The binder covers a long stretch of its target, a PqqD family protein from Bacillota. This surface begins on a group of strands, follows an exposed strand edge, and continues across hydrophobic patches between helices to an acidic helix end and loop.

Target sequence: MKLKKEFILREIAGEYILVPTGETTLNFNGLITVNELGAFIWNNIEKVNSEEDILKLILDEYEVEENIAREDLNEFLNKLKAAEII

Starting design, a 91-residue minibinder: SIQEELLKLFVRLNLAEEDEEEKGVMKELAGYAEIVEDEEEKEILELYRKIAENFEKVSKEEIDRTKLRHLEYLKRNVNHIELENVEFKRK

Folding the sequences together gives this model.
């Protein structure tokens, strides 16, 4: 999937942040934090073609029911869309 | 603004890959300690000064604690977007 803004994931003592890079540093003035699953999704988002691909990766890595994971993933992606990151 | 510059320095600090770069950014952050009005922010910036002055002796853990304290300050004082997923157990 394609990003509209560039960030790099960093961890500080178990806290995950998305650090703006490139042109994002000029048009983004704030702080984005994610949890462990959010970091997992972020690390895979550019490597896949669809939400369904990410869902399969989540189901392979985590103990979770498909419908619960799908709903959580949709909410995460909707937040990224609302922030104009995707 | 001073707040925007300090946020950019925090970003640079967390992108640094070499000790000299990390130490240099800490010195830049510390340079704002005398001009910021907020006492909590001033205390954090002074911690960066102390770390930079003793960089070879300060543990990675102490540096991370200072960065975490700064992160928690920023969460309360800048535009913060929190993207929290439901926590699932790994296999």
């Amino acid at each position: 999937m394609k990003l509209k803004k560039e960030f790099i994931l960093r961890e500080i003592a178990g806290e995950y942040i998305l650090v703006p890079t490139g042109e994002t540093t000029l048009n983004f003035n704030g702080l984005i934090t994610v949890n462990e699953l959010g970091a997992f999704i972020w690390n895979n988002i550019e490597k896949v073609n669809s939400e369904e691909d990410i869902l399969k990766l989540i189901l392979d890595e985590y103990e979770v029911e498909e419908n619960i994971a799908r709903e959580d993933l949709n909410e995460f992606l909707n937040k990224l869309k609302a922030a104009e990151i995707i | 603004s001073i707040q925007e510059e300090l946020l950019k320095l925090f970003v640079r600090l967390n992108l640094a890959e070499e000790d000299e770069e990390e130490k240099g950014v800490m010195k830049e952050l510390a340079g704002y300690a005398e001009i910021v009005e907020d006492e909590e922010e001033k205390e954090i910036l002074e911690l960066y000064r102390k770390i930079a002055e003793n960089f070879e002796k300060v543990s990675k853990e102490e540096i991370d604690r200072t960065k975490l304290r700064h992160l928690e300050y920023l969460k309360r004082n800048v535009n913060h977007i929190e993207l929290e997923n439901v926590e699932f157990k790994r296999k």

The binder's first and fourth helices lie against the target's strands. A short binder strand pairs with target Leu31 and Thr33, and an extended tail runs on to target Glu61, Tyr62 and Glu63.

All structures and outcomes here are computational predictions, not measurements. Each mutant is built on the baseline, the best design so far, and compared with it.

## Mutant 1: E4Q

Glu4, in the binder's first helix, hydrogen-bonds to target Asn29. Replacing its acid with an amide is predicted to make little difference, so the baseline stays. Gln4 only grazes Asn29, which suggests that the hydrogen bond contributes little.

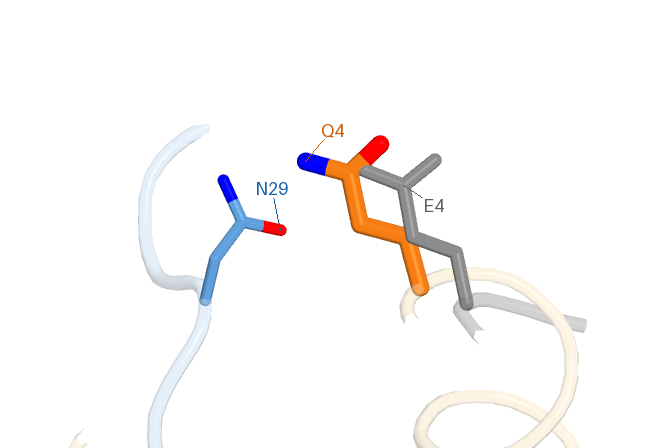
E4Q beside target Asn29, with the old side chain in gray, the new one in orange and the target in blue. Only one of the repeated predictions is pictured each time, with dashes for its possible hydrogen bonds; a bond that most other predictions lack is treated as absent in the text.

## Mutant 2: L68R and V78L

Binder Leu68, in the fourth helix, rests against target Glu15, while Val78, in the following loop, brushes target Leu31. Together these substitutions are expected to hurt, and neither is kept.

Arg68 forms a salt bridge with Glu15 and a hydrogen bond to the backbone of target Ala13, and Leu78 meets target Asn29 and Gly30. However, the first helix loses contacts with target Val19, Pro20 and Gly30. That disturbed packing may outweigh the new polar bonds.

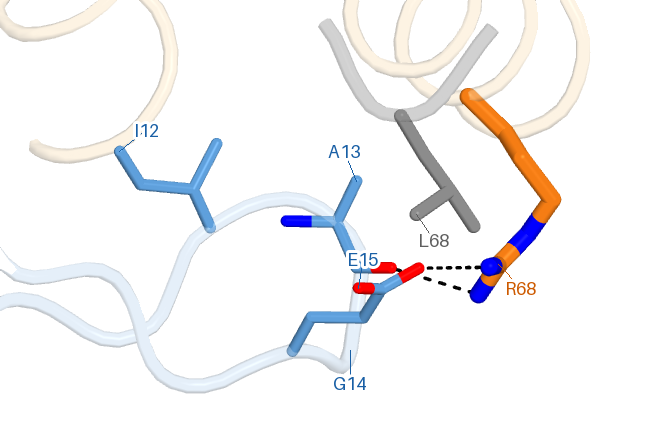
L68R with target Ile12, Ala13, Gly14 and Glu15.

## Mutant 3: K75R and K91M

Lys75, in the binder's fourth helix, forms a salt bridge with target Glu15. The terminal Lys91 lies along target Glu61 to Glu63 and hydrogen-bonds to the backbone of target Leu59. The pair of substitutions is predicted to destabilize the complex and is dropped.

Arg75 preserves the salt bridge. Met91 adds contact with target Asp60 but loses the bond to Leu59. Either substitution could be responsible.

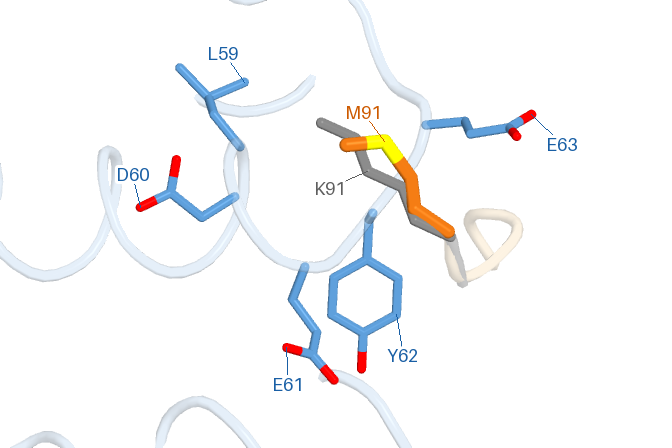
K91M beside target Leu59 through Glu63.

## Mutant 4: V78W and N85Y

Binder Val78 has only a glancing contact with target Leu31. Asn85, in the tail, touches target Leu37 and hydrogen-bonds to target Asn35, Gly38 and Asp72. Two aromatic replacements are expected to hurt badly, leaving the baseline unchanged.

Trp78 hardly reaches target Asn29. Tyr85 lies against target Asp72, Glu75 and Phe76, and neighbouring binder Val86 loses its hold on Asp72. The bulky rings may shift the tail, though their effects cannot be separated.

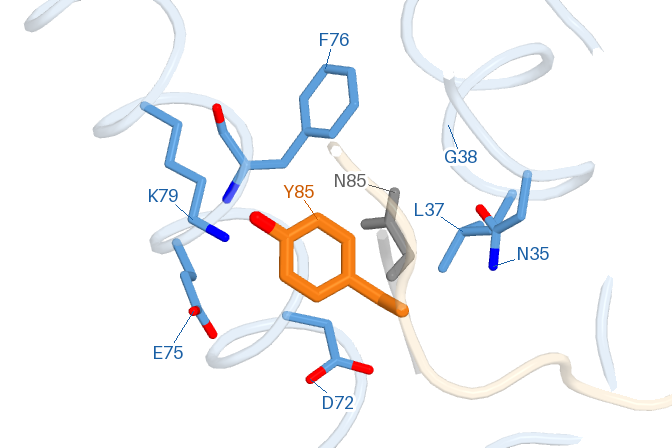
N85Y among target Asn35, Leu37, Asp72, Glu75 and Phe76.

## Mutant 5: N14Y and K91M

Asn14, in the binder's first helix, touches target Ile12 and makes a backbone hydrogen bond with target Arg10. Binder Lys91 meets target Leu59 and Glu61 to Glu63. The prediction is a less stable complex, so the mutant is set aside.

Tyr14 spreads over target Arg10, Ile12, Ile17 and Val19. Met91 again lacks the Leu59 bond, and binder Arg90 loses its hydrogen bond to target Tyr62. Suspicion falls on K91M, now shared by two poorer mutants, but it is not tested alone.

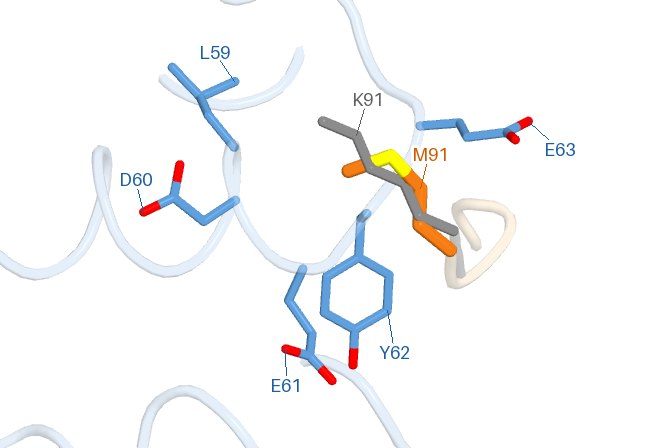
K91M with target Leu59, Asp60, Glu61, Tyr62 and Glu63.

## Mutant 6: K67Y and L71H

In the binder's fourth helix, Lys67 leans on target Ile12, and Leu71 sits among target Glu15, Ile17 and Leu31. These substitutions are predicted to destabilize the complex severely and are discarded.

Tyr67 finds no steady partner, His71 retains only Ile17, and binder Leu68 loses contact with Glu15. A polar imidazole is probably a poor replacement for leucine on this largely hydrophobic patch, although the tyrosine may share the blame.

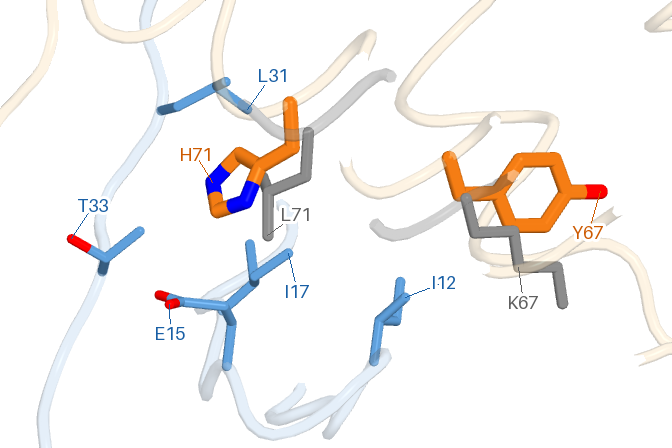
L71H and K67Y near target Ile12, Glu15, Ile17 and Leu31.

## Mutant 7: N85K and V86A

In the binder's tail, Asn85 contacts target Asn35, Leu37, Gly38 and Asp72, while Val86 touches Asp72 and makes a backbone hydrogen bond with it. This combination is expected to help, and it becomes the baseline.

Lys85 and Ala86 each make just a backbone hydrogen bond with Asn35. Nearby, binder Glu84 settles against Asn35 and Leu37, and binder Glu82 gains a backbone hydrogen bond with target Lys79, although binder Ile81 loses target Phe28. The benefit seems to come from a reseated tail and cannot be assigned to either substitution alone.

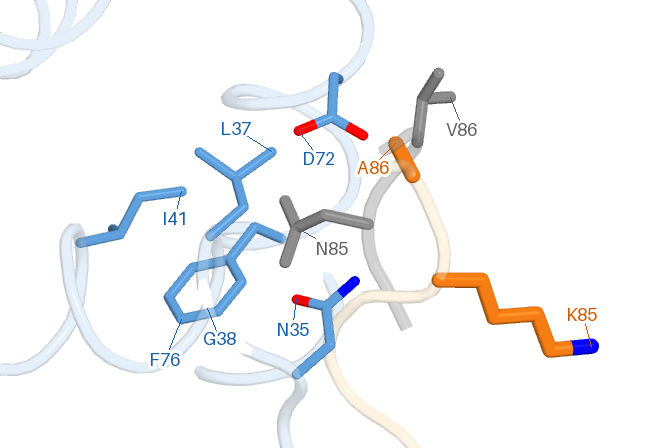
N85K and V86A with target Asn35, Leu37, Gly38 and Asp72.

## Mutant 8: N14Q and K89P

Binder Asn14 now touches target Ile12 and Ile17, alongside its backbone bond with Arg10. Lys89, in the tail, rests on target Glu63 and pairs with its backbone. The substitutions are predicted to stabilize the complex, and both are carried forward.

Gln14 keeps Arg10 and Ile12 while exchanging Ile17 for target Val19. Pro89 retains the backbone bond. The longer amide may fit the strand surface better, or proline may stiffen the tail in its bound shape, reducing the cost of ordering it.

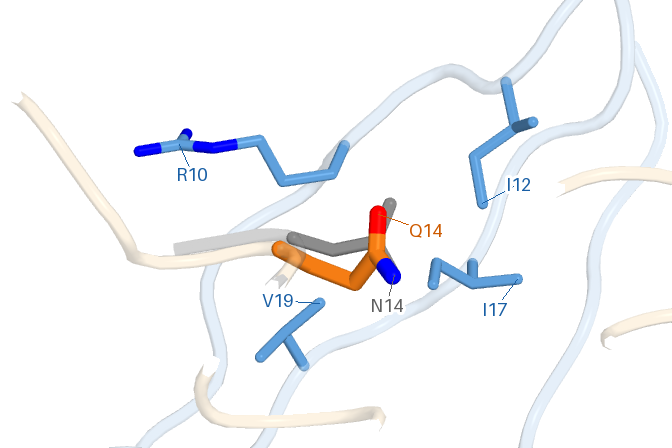
N14Q facing target Arg10, Ile12, Ile17 and Val19.

## Mutant 9: F88L and K91W

Phe88, in the binder's tail, nestles among target Leu37, Tyr62, Val64, Ile68, Ala69 and Asp72. Binder Lys91 runs along target Glu61 to Glu63 and bonds to Leu59. Changing both is expected to hurt, and the baseline stands.

Leu88 no longer reaches Ile68, Ala69 or Asp72, whereas Trp91 keeps the lysine's contacts and adds a bond to the Tyr62 backbone. An underfilled pocket around position 88 is therefore the likelier cause.

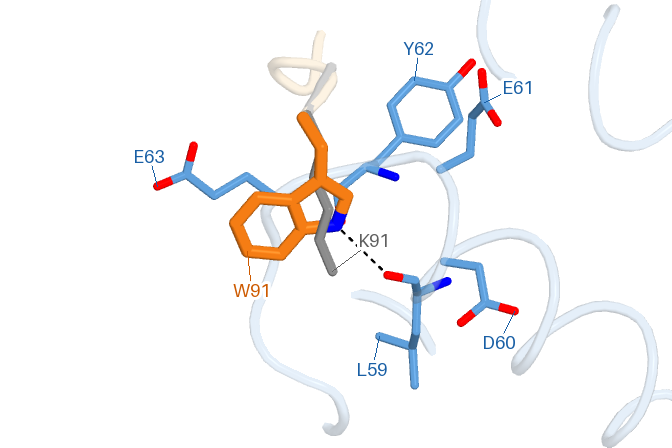
K91W alongside target Leu59 through Glu63.

## Mutant 10: K67W and A86W

Binder Lys67 touches target Ile12 from the fourth helix, and Ala86 in the tail has a backbone bond with target Asn35. With tryptophan at both positions, the complex is predicted to be far less stable, and the mutant is rejected.

Both contacts survive, while binder Phe88 loses target Ala69. So small a change does not explain the large penalty, though the rings may be hard to accommodate.

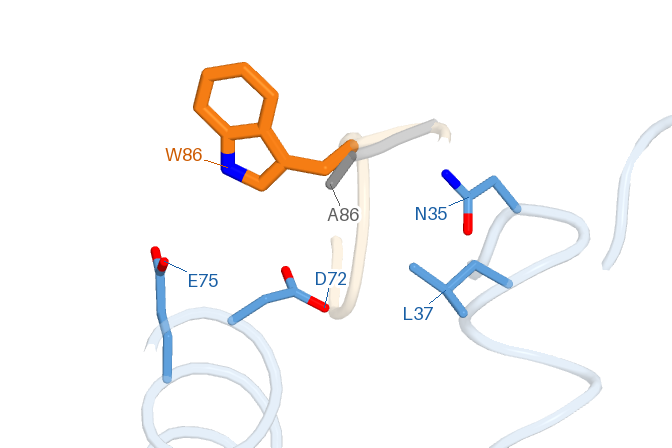
A86W near target Asn35, Leu37, Asp72 and Glu75.

## Mutant 11: K91F

The binder's terminal Lys91 bonds to the backbones of target Leu59 and Glu61 and lies against Glu61 to Glu63. Phenylalanine is expected neither to help nor to hurt, so lysine stays.

Phe91 loses the Leu59 bond, keeps the rest and adds target Asp60. Methionine makes the same contacts, so losing that bond is unlikely by itself to explain mutants 3 and 5.

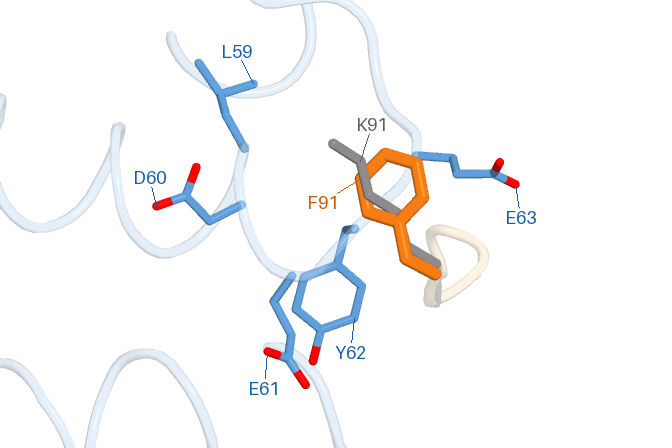
K91F against target Leu59 through Glu63.

## Mutant 12: L68F and E82H

Binder Leu68 contacts target Glu15, and Glu82, in the binder's strand, has a backbone bond with target Lys79. A large destabilization is predicted, and neither substitution is retained.

Phe68 extends onto target Ile12 and Ala13, while His82 trades Lys79 for target Thr33 and Val34. Meanwhile binder Gln14 loses Ile12, and binder Ile81 loses target Ile32. As in mutant 2, the new contacts may come at the expense of more useful ones.

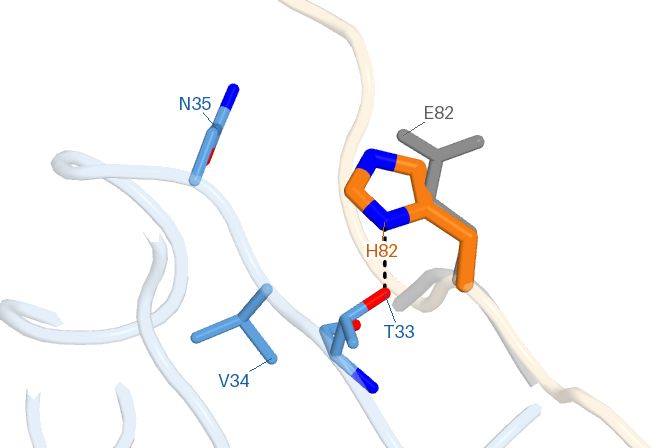
E82H beside target Thr33, Val34 and Asn35.

## Mutant 13: V11N

Val11, in the binder's first helix, sits against target Val19 and Pro20. Asparagine here is expected to help, and it joins the baseline.

Asn11 touches only Val19, but other contacts appear: binder Glu4 against target Asn29, binder Phe10 against target Ile12, and binder Leu68 against target Ala13. This single substitution earns the credit. With no new hydrogen bond to the target, it may act by letting the helices settle more closely.

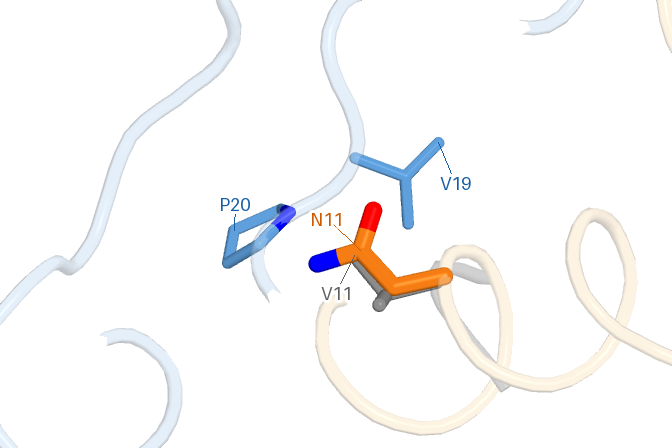
V11N with target Val19 and Pro20.

## Mutant 14: L15F and L83V

Leu15, in the binder's first helix, touches target Ile8, Val19 and Thr21. Leu83, just past the binder's strand, fits among target Ile32, Val34, Phe76, Lys79 and Leu80. The pair of changes is predicted to destabilize the complex and is not adopted.

Phe15 adds target Pro20, Val83 falls short of Ile32, and binder Glu4 loses its hydrogen bond to target Asn29. Valine probably fills its pocket less well, though the larger ring could also nudge the first helix.

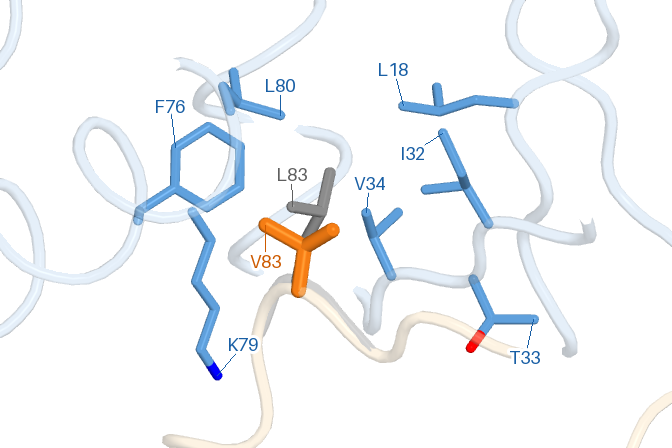
L83V among target Ile32, Val34, Phe76, Lys79 and Leu80.

## Mutant 15: K67A and E84S

Binder Lys67 now only skims target Ile12. Glu84, in the tail, contacts target Asn35, Leu37, Gly38 and Phe76 but lies near the like charge of target Asp72. Predicted stability is essentially unchanged, as is the baseline.

Ala67 remains marginal. Ser84 hydrogen-bonds to Asn35 and keeps Phe76, while binder Gln14 loses target Val19. The new bonds and relief from repulsion may offset the lost packing.

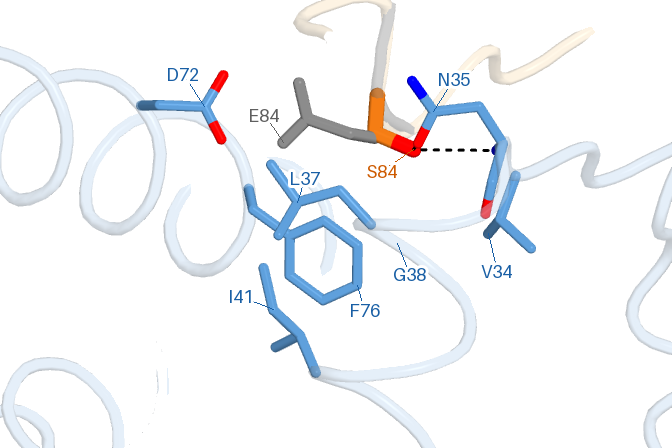
E84S with target Asn35, Leu37, Gly38, Asp72 and Phe76.

## Mutant 16: K85E

Lys85, in the binder's tail, meets the target only through a backbone hydrogen bond with Asn35. Reversing its charge is expected to have little effect, and lysine is retained. Glu85 makes the same bond, suggesting that charge matters little here.

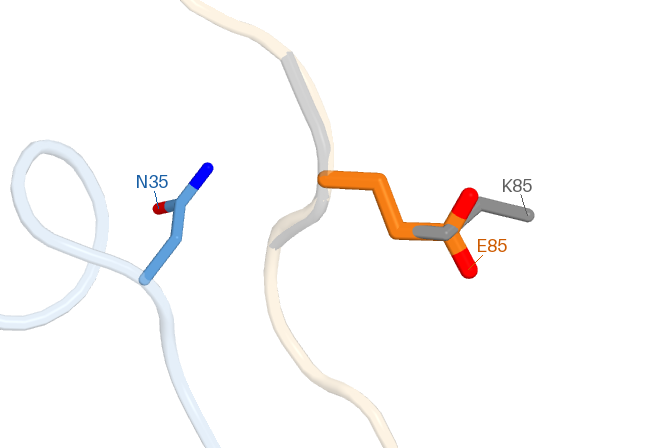
K85E beside target Asn35.

## The best design and what the target wants

The best design carries V11N, N14Q, N85K, V86A and K89P, and is predicted to form a much more stable complex than the starting design, with a confidently modelled interface.

Final sequence: SIQEELLKLFNRLQLAEEDEEEKGVMKELAGYAEIVEDEEEKEILELYRKIAENFEKVSKEEIDRTKLRHLEYLKRNVNHIELEKAEFPRK

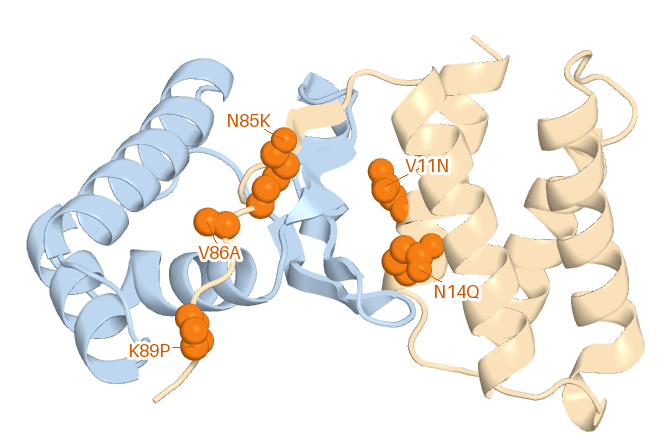
The whole final complex, with the target in pale blue, the binder in pale orange and the side chains that differ from the start as orange spheres.

The predictions favor a binder that follows the target's backbone, pairing binder Asn79, Ile81 and Leu83 with target Leu31 and Thr33, and binder Pro89 and Lys91 with target Glu63 and Glu61. Well-sized hydrophobic side chains appear to anchor this arrangement: binder Leu71 on target Ile17 and Leu31, binder Leu83 between target Ile32 and Phe76, and binder Phe88 among target Leu37, Tyr62 and Ile68. Mutants that shrink these anchors or make them polar fare worse, although each includes a second substitution.

In the binder's first helix, the predictions favor asparagine at 11, along with glutamine at 14 when paired with proline at 89. In the tail, they favor alanine at 86 beside either lysine or glutamate at 85. They tolerate glutamine at 4, phenylalanine at 91, and alanine at 67 together with serine at 84.

They weigh against added bulk at binder positions 67, 68, 78 and 86, and against tyrosine at 85 or histidine at 82, again on the evidence of paired substitutions. On this surface, extra contacts from a larger side chain appear to be worth less than keeping the helices, strand and tail seated together.